Substitutions in a minibinder against a Klebsiella pneumoniae DeoR family regulator

The target is a DeoR family transcriptional regulator from Klebsiella pneumoniae: MQSEEKQAIGALAASHIAKNSCIYLDAGTTTLALARAILDRNDLQVVTNDFEITQLLIDASQCGVIHTGGTLCRENRSCVGESAARTLRHLAIDTAFISASGWDSRGIFTPDENKVTVKETVSQVSARSILLCDSSKYNQVATFMALPLTRFTTIITDRHLSDAAASHIARHACEVLRAG

The starting design is a helical minibinder of 94 residues: GGSIYRELHDRVWEVLQRAREELMPGMSPEQQEALYDLRYDIKKKFQDGLERAFDAADAREADSPEELAEVRRQARAIADDVIAEFRRELAKIL

Co-folded model of the target and the binder:
């Protein structure tokens, strides 16, 4: 079930998708909320490593879909690892929508090193990277920092992120939008 | 504020993407792979440079208008440097 925060984040993120563009949707429930918000688009090429997003777009949209393939992460119903990264290296992506297990003012974090490789590679082949991550994950860190916040042009979170945190990030890394 | 970082990301990407769009159709497969690698390496250098500038500013707790202006100047210089390097290396591929 999609939270109100994730739905608001997804809706705001959808407004950042240019016509006739190629986008990357990272695996995650916040990016799944974005996928639900773009089902009526017929002008997009979507790249994803997530199986739930892929199935949704097959069943309910006219979007072009490229799945990265790679090693299965069964818990997340997605693919990770070097094989997924290799597929991404030959693509040009207009906007990457990246998710995280946790984040803070330094970057985004994951307990899975294989996710680091995919996130790093997609940031390198995308014109812009946008973080979609709700504020409940703020100050939740894990073993691996996947990307520093300077890799994003924009963070879309919800209105529960404090003014102080939003202001600090805006001064030192990137634009922060608080949906809802 | 945060818009300067977005502006710099767009500027670097536009240079890399323009080269791909304008030159790739006339390139051999070998040249095409070299261009993909170069674009990837330049983007990585740019983002690594920004990360270093951010880390240095954070370590010294740079928050005054003058200190933030210096971080922005550093970021712009990094963008200029990687664009110049891209053009030099692209000429070797051609």
């Amino acid at each position: 079930m999609q939270s109100e925060e994730k739905q608001a984040i997804g809706a705001l993120a959808a407004s950042h998708i240019a016509k006739n563009s190629c986008i990357y949707l990272d695996a995650g429930t916040t990016t799944l909320a974005l996928a639900r918000a773009i089902l009526d688009r017929n002008d997009l090429q979507v790249v994803t490593n997530d199986f739930e997003i892929t199935q949704l777009l097959i069943d309910a949209s006219q979007c072009g879909v490229i799945h990265t393939g790679g090693t299965l992460c069964r818990e997340n119903r997605s693919c990770v690892g070097e094989s997924a990264a290799r597929t991404l290296r030959h693509l040009a992506i207009d906007t990457a929508f990246i998710s995280a297990s946790g984040w803070d003012s330094r970057g985004i974090f994951t307990p899975d090193e294989n996710k680091v490789t995919v996130k790093e590679t997609v940031s390198q082949v995308s014109a812009r990277s946008i973080l979609l991550c709700d504020s409940s994950k703020y100050n939740q860190v894990a073993t691996f920092m996947a990307l520093p916040l300077t890799r994003f042009t924009t963070i879309i979170t919800d209105r529960h992120l404090s003014d102080a945190a939003a202001s600090h990030i805006a001064r030192h890394a990137c634009e922060v939008l608080r949906a809802g | 504020g945060g818009s300067i970082y977005r502006e710099l990301h767009d500027r670097v990407w536009e240079v890399l993407q323009r080269a791909r769009e304008e030159l790739m159709p006339g390139m051999s497969p070998e040249q095409q792979e070299a261009l993909y690698d170069l674009r990837y390496d330049i983007k990585k250098k740019f983002q690594d440079g920004l990360e270093r500038a951010f880390d240095a500013a954070d370590a010294r707790e740079a928050d005054s208008p003058e200190e933030l202006a210096e971080v922005r100047r550093q970021a712009r210089a990094i963008a200029d440097d990687v664009i110049a390097e891209f053009r030099r290396e692209l000429a070797k591929i051609l």

The site on the target includes helical residues such as R89, H90, Q124, T150 and R151, strand residues such as R128 and E175, and loop residues such as S126, A127 and T153. All structures and outcomes here are computed predictions, and none comes from an experiment. The starting design has no reliable placement on the target. Substituted positions always belong to the binder.

What does K44N do in helix 2, where the lysine has no defined partner? Predicted binding is reduced. The variant also lacks a reliable placement, so no contact explains the result.

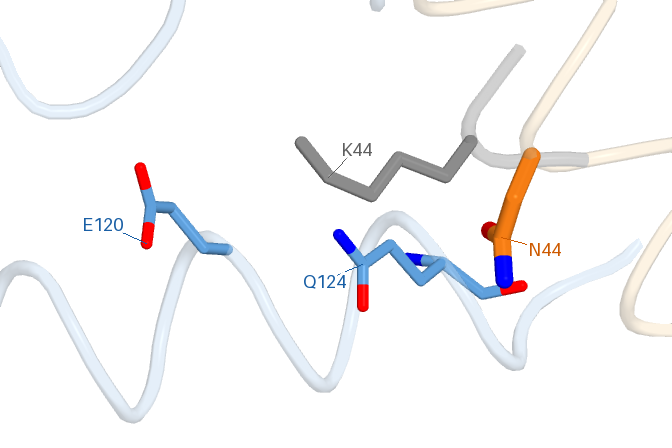
K44N is shown near target E120 and Q124, with the old side chain gray, the new one orange and target residues blue. Dashes in these pictures mark polar contacts in a single prediction; the description keeps to bonds found in a majority of the models.

How does R20L fare in helix 1, again with no established contact? Predicted affinity falls. The binder's position stays uncertain, as does the cause.

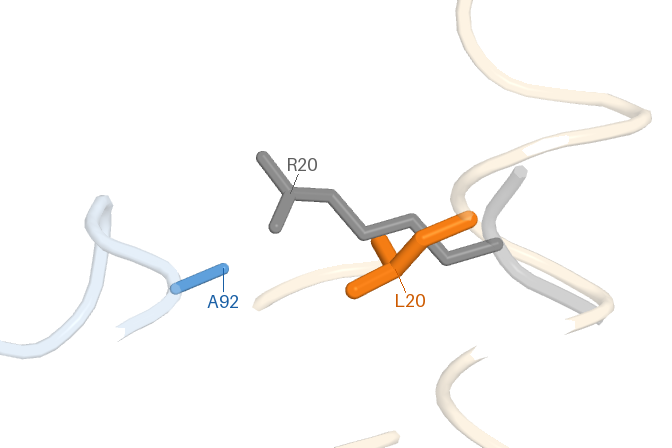
R20L is shown with target A92.

What follows from G1L, which adds a side chain at the binder's unplaced N terminus? The modelled interaction gets weaker, with no dependable interface to show why.

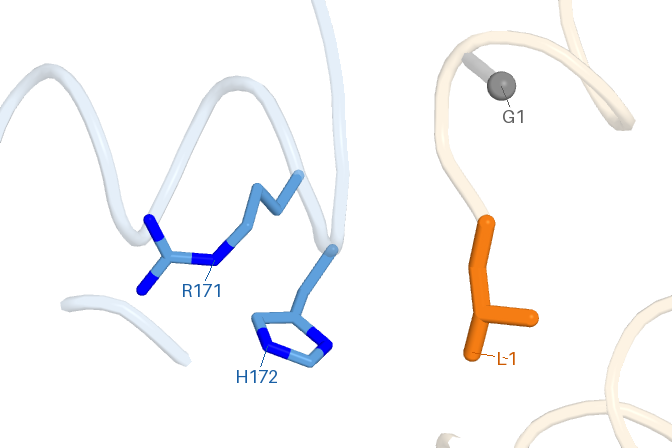
G1L is shown with target R171 and H172, the old binder overlaid on the new pose.

What happens when Y36H exchanges one ring for another in helix 2, where the tyrosine's partners are unknown? Predicted binding is reduced. No clear binding mode emerges, and the starting design remains the best design so far.

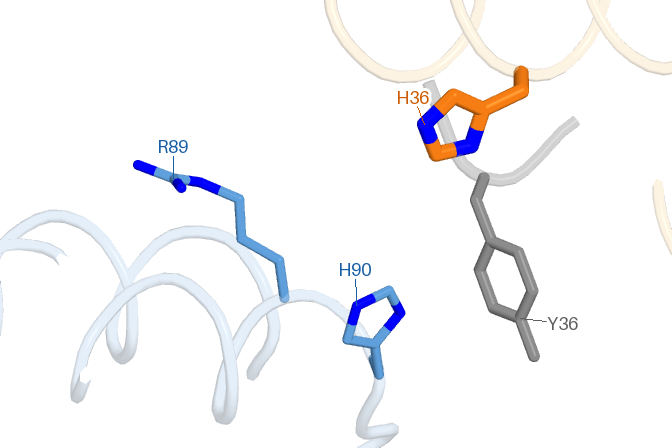
Y36H is shown with target R89 and H90.

What does Y36F/Q47L do, making two helix 2 positions without defined contacts more hydrophobic? Predicted affinity rises sharply, and this becomes the best design so far. The binder now docks in a well-defined way, with F36 against target H90 and L47 against target Q124 and R151. Nonpolar side chains probably suit the histidine ring and the carbon stems of glutamine and arginine, though neither substitution can be credited alone.

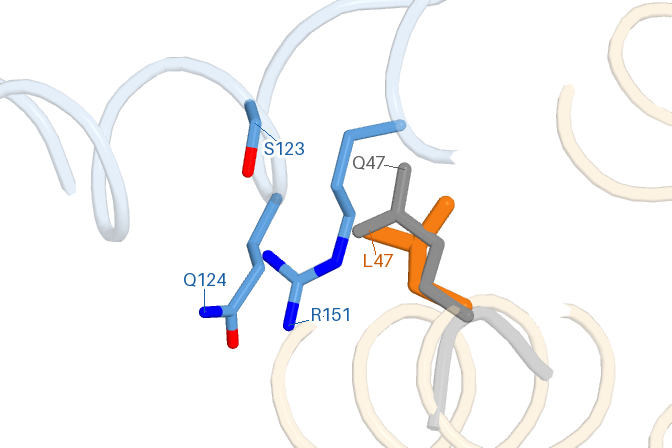
Q47L is shown with target S123, Q124 and R151.

In helix 2, D37 forms a salt bridge with target R89, and F54 rests on target T150 and H172. What does D37E/F54Q do? Predicted binding is essentially unchanged, and the pair is not kept. E37 only grazes R89, while Q54 still meets T150 and hydrogen bonds to the backbone of H172. The gains and losses may cancel, or each may be small.

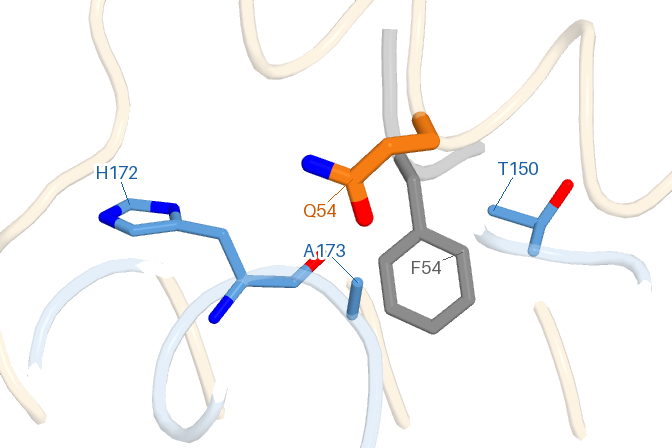
F54Q is shown with target T150, H172 and A173.

What comes of L68K in helix 3, where the leucine just brushes target R171? The modelled interaction gets stronger, and K68 is carried forward. The lysine has no lasting target contact, and binder F54 loses its contact with target H172, so the interface does not explain the gain. Lysine may simply suit a largely exposed position.

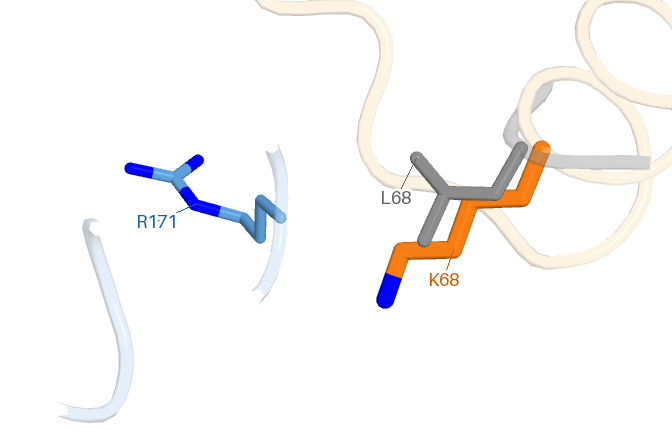
L68K is shown with target R171.

R6 in helix 1 forms a salt bridge with target E175 and lies against the similarly charged target R128, while D55 in helix 2 has no regular partner. How does R6S/D55N fare? Predicted binding is improved, and both substitutions join the best design so far. S6 only skims target R128 and T153, N55 stays free, and binder Y40 gains contact with target T121. Relief of charge repulsion plausibly outweighs the lost salt bridge, although a contribution from D55N cannot be excluded.

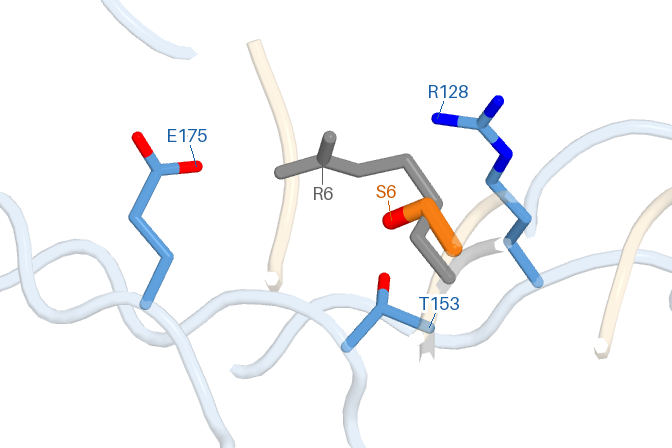
R6S is shown with target R128, T153 and E175.

In helix 2, K43 touches target Q124 and hydrogen bonds to the backbone of target S126 and A127, while L47 lies on target Q124 and R151. What does K43M/L47M do? Predicted affinity falls steeply. Both methionines keep the packing contacts, but the hydrogen bonds vanish and the binder shifts. Its helix 1 changes partners, with Y5 gaining target T150 and R151, H9 moving from target T153 to A127, D10 losing target R128 and W13 losing target A92. Loss of the lysine's amino group is a likely cause, though it is not tested alone.

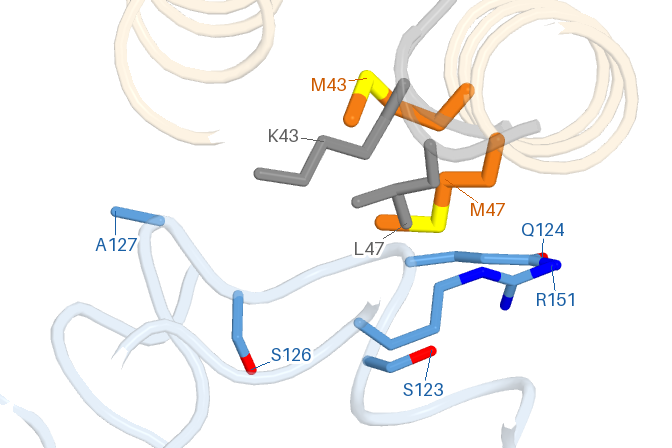
K43M/L47M is shown with target S123, Q124, S126, A127 and R151.

What happens with D37I/D48L, which replaces the helix 2 aspartates that form salt bridges with target R89 and R151, respectively? The modelled interaction gets much weaker, and the binder loses its defined placement. Neither new side chain can pair with an arginine's charge. Since D37E/F54Q gives up the R89 bridge at little apparent cost, D48 may matter more.

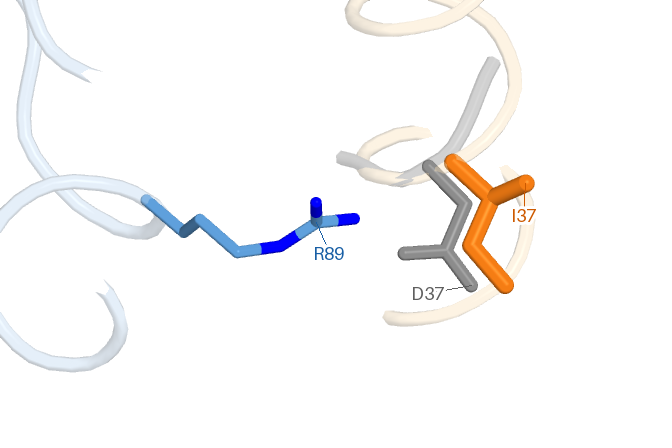
D37I is shown with target R89, overlaid on the earlier pose.

S3, in the N-terminal loop, nestles against target T153 and C174 and shares a backbone hydrogen bond with T153, while R20 lightly touches target H90 and A92. What does S3Y/R20Y do? Predicted binding is greatly reduced, leaving no trustworthy pose. Tyrosine may be too bulky for the close backbone approach at position 3, but R20Y could also contribute.

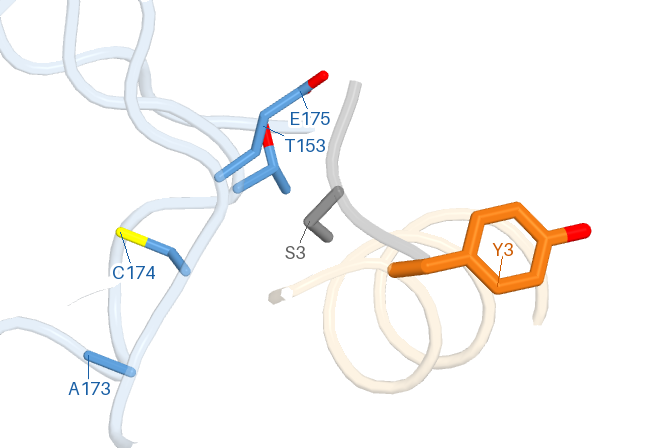
S3Y is shown with target T153, A173, C174 and E175.

D10 in helix 1 forms a salt bridge with target R128, and the binder's loop residue E61 has no consistent contact. What follows from D10W/E61Q? Predicted affinity stays about level, and the pair is not adopted. Neither new residue holds a target contact, which suggests that this salt bridge is dispensable.

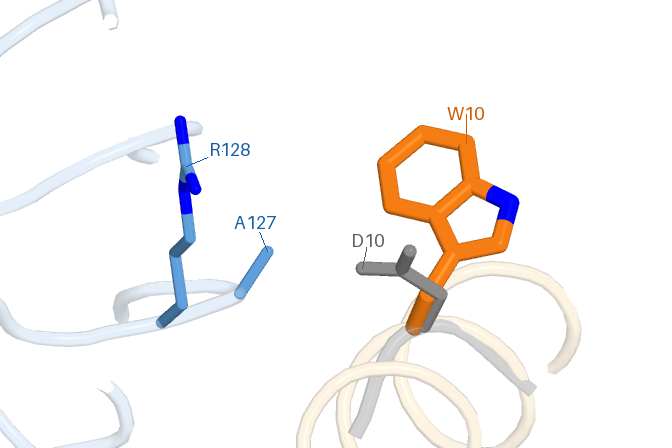
D10W is shown with target A127 and R128.

How does S3V/H9V fare, given that both S3 and the helix 1 residue H9 lie against target T153? Predicted affinity falls a long way, and the docking becomes uncertain. Branched valine might crowd position 3 or fail to match the histidine's reach at position 9, and this trial cannot separate the two.

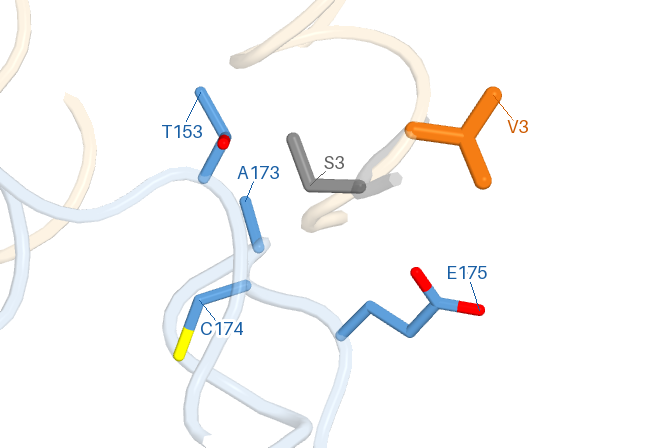
S3V is shown with target T153, A173, C174 and E175, overlaid on the earlier pose.

What does E51L do in helix 2, where the glutamate leans on target P148? The modelled interaction gets far weaker, with no settled placement. Packing alone does not explain this, since leucine could also lie against proline. The negative charge may be useful near target R151.

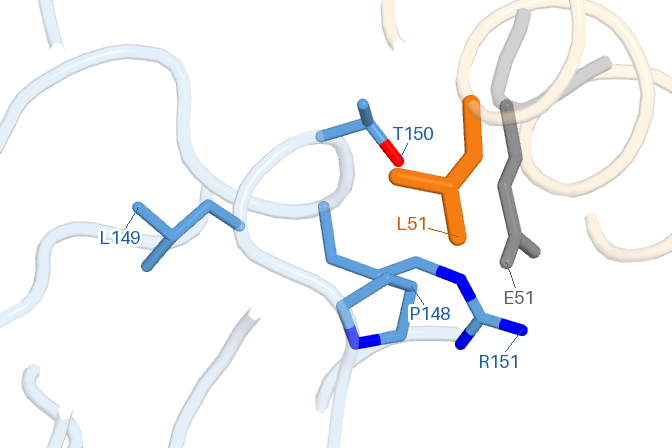
E51L is shown with target P148, L149, T150 and R151, overlaid on the earlier pose.

Y40 in helix 2 sits among target R89, T121, Q124 and V125 and hydrogen bonds to Q124. What is the effect of Y40Q? Predicted binding is severely reduced, and the binder no longer docks reliably. Glutamine can still form hydrogen bonds, but it probably cannot replace a broad ring that spans neighbouring target helices.

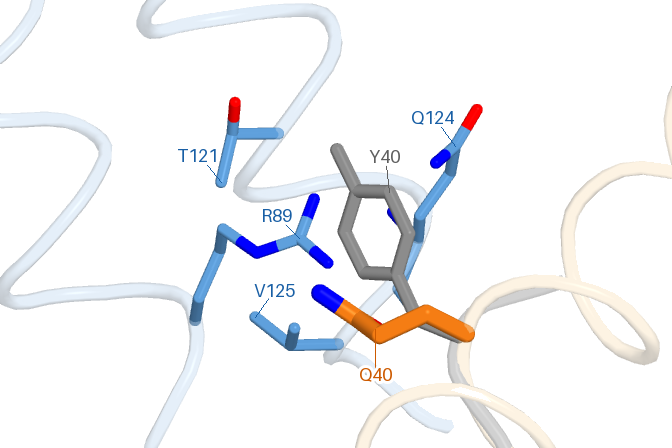
Y40Q is shown with target R89, T121, Q124 and V125, overlaid on the earlier pose.

R20 grazes target H90 and A92, while K44 now rests on target Q124 near the positive charge of target R151. What does R20M/K44Q do? Predicted affinity falls sharply, and the pose becomes unreliable. Any relief of repulsion is apparently outweighed, but the contacts do not show which substitution is responsible.

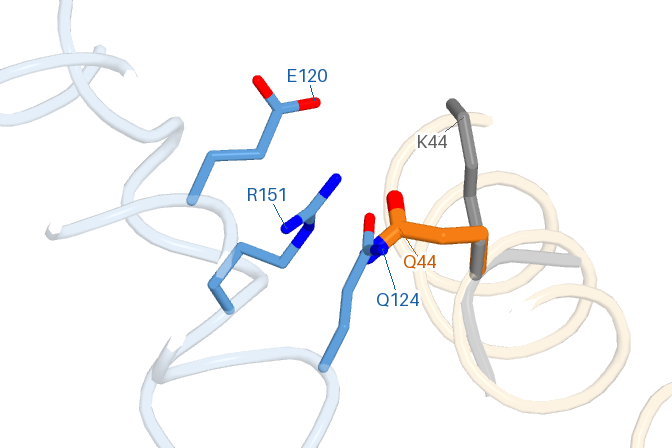
K44Q is shown with target E120, Q124 and R151, overlaid on the earlier pose.

Y5 in helix 1 contacts target A173, and E51 contacts target P148. What comes of Y5F/E51R? The modelled interaction gets much weaker, and no clear interface remains. Arginine may repel target R151, which would agree with E51L in favoring an acid here. The lost tyrosine hydroxyl could matter too.

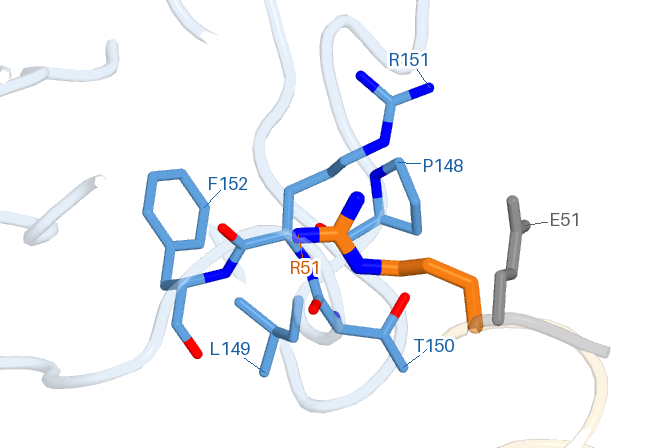
E51R is shown with target P148 through F152, overlaid on the earlier pose.

What does K44L do alone, replacing the lysine that lies on target Q124 near R151? Predicted binding is greatly reduced, and the binder's placement is again uncertain. Asparagine, glutamine and leucine all remove this charge, and all appear in poorer variants. The lysine may offer a useful reach or an attraction to nearby target E120, although no such salt bridge is seen.

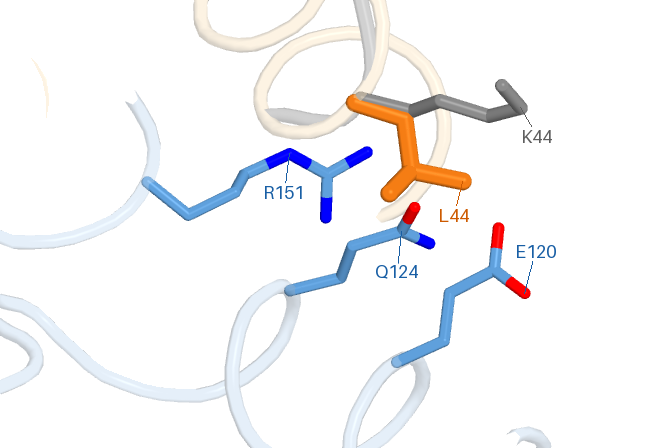
K44L is shown with target E120, Q124 and R151, overlaid on the earlier pose.

The best design overall carries R6S/Y36F/Q47L/D55N/L68K, with a confidently modelled interface and predicted binding far stronger than at the start: GGSIYSELHDRVWEVLQRAREELMPGMSPEQQEALFDLRYDIKKKFLDGLERAFNAADAREADSPEEKAEVRRQARAIADDVIAEFRRELAKIL

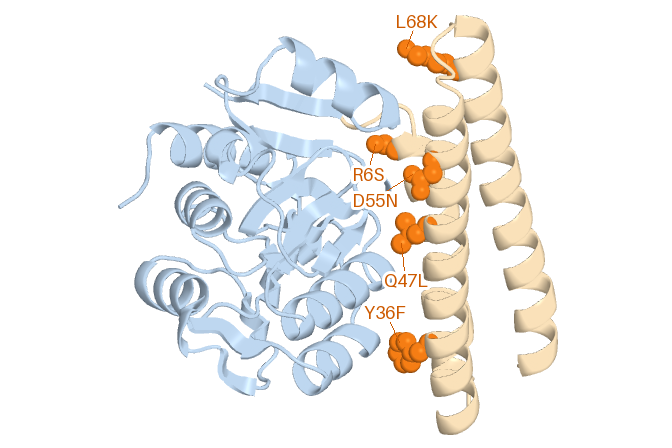
The final complex is shown with the target pale blue, the binder pale orange and side chains that differ from the start as orange spheres.

The predictions favor a binder whose helix 2 carries the core of the interface. It offers aromatic Y40 to the patch around target Q124 and V125, flanked by nonpolar F36 and L47, whose benefit is seen only as a pair. Around these, the predictions favor keeping charged side chains: K43 for the backbone of target S126 and A127, K44 beside target Q124, D48 for target R151 and E51 by target P148. Single substitutions support Y40, K44 and E51, while the case for K43 and D48 rests on paired ones.

Near the binder's N terminus, paired trials point toward a small serine at position 3 and histidine at position 9 against target T153, and away from a positive charge at position 6 beside target R128. Binder positions 10, 54 and 61 appear more tolerant, and position 68 favors lysine over leucine. The changes to avoid, by these predictions, are removing the Y40 ring, crowding position 3, and replacing the charged contact residues of helix 2 with hydrophobic ones.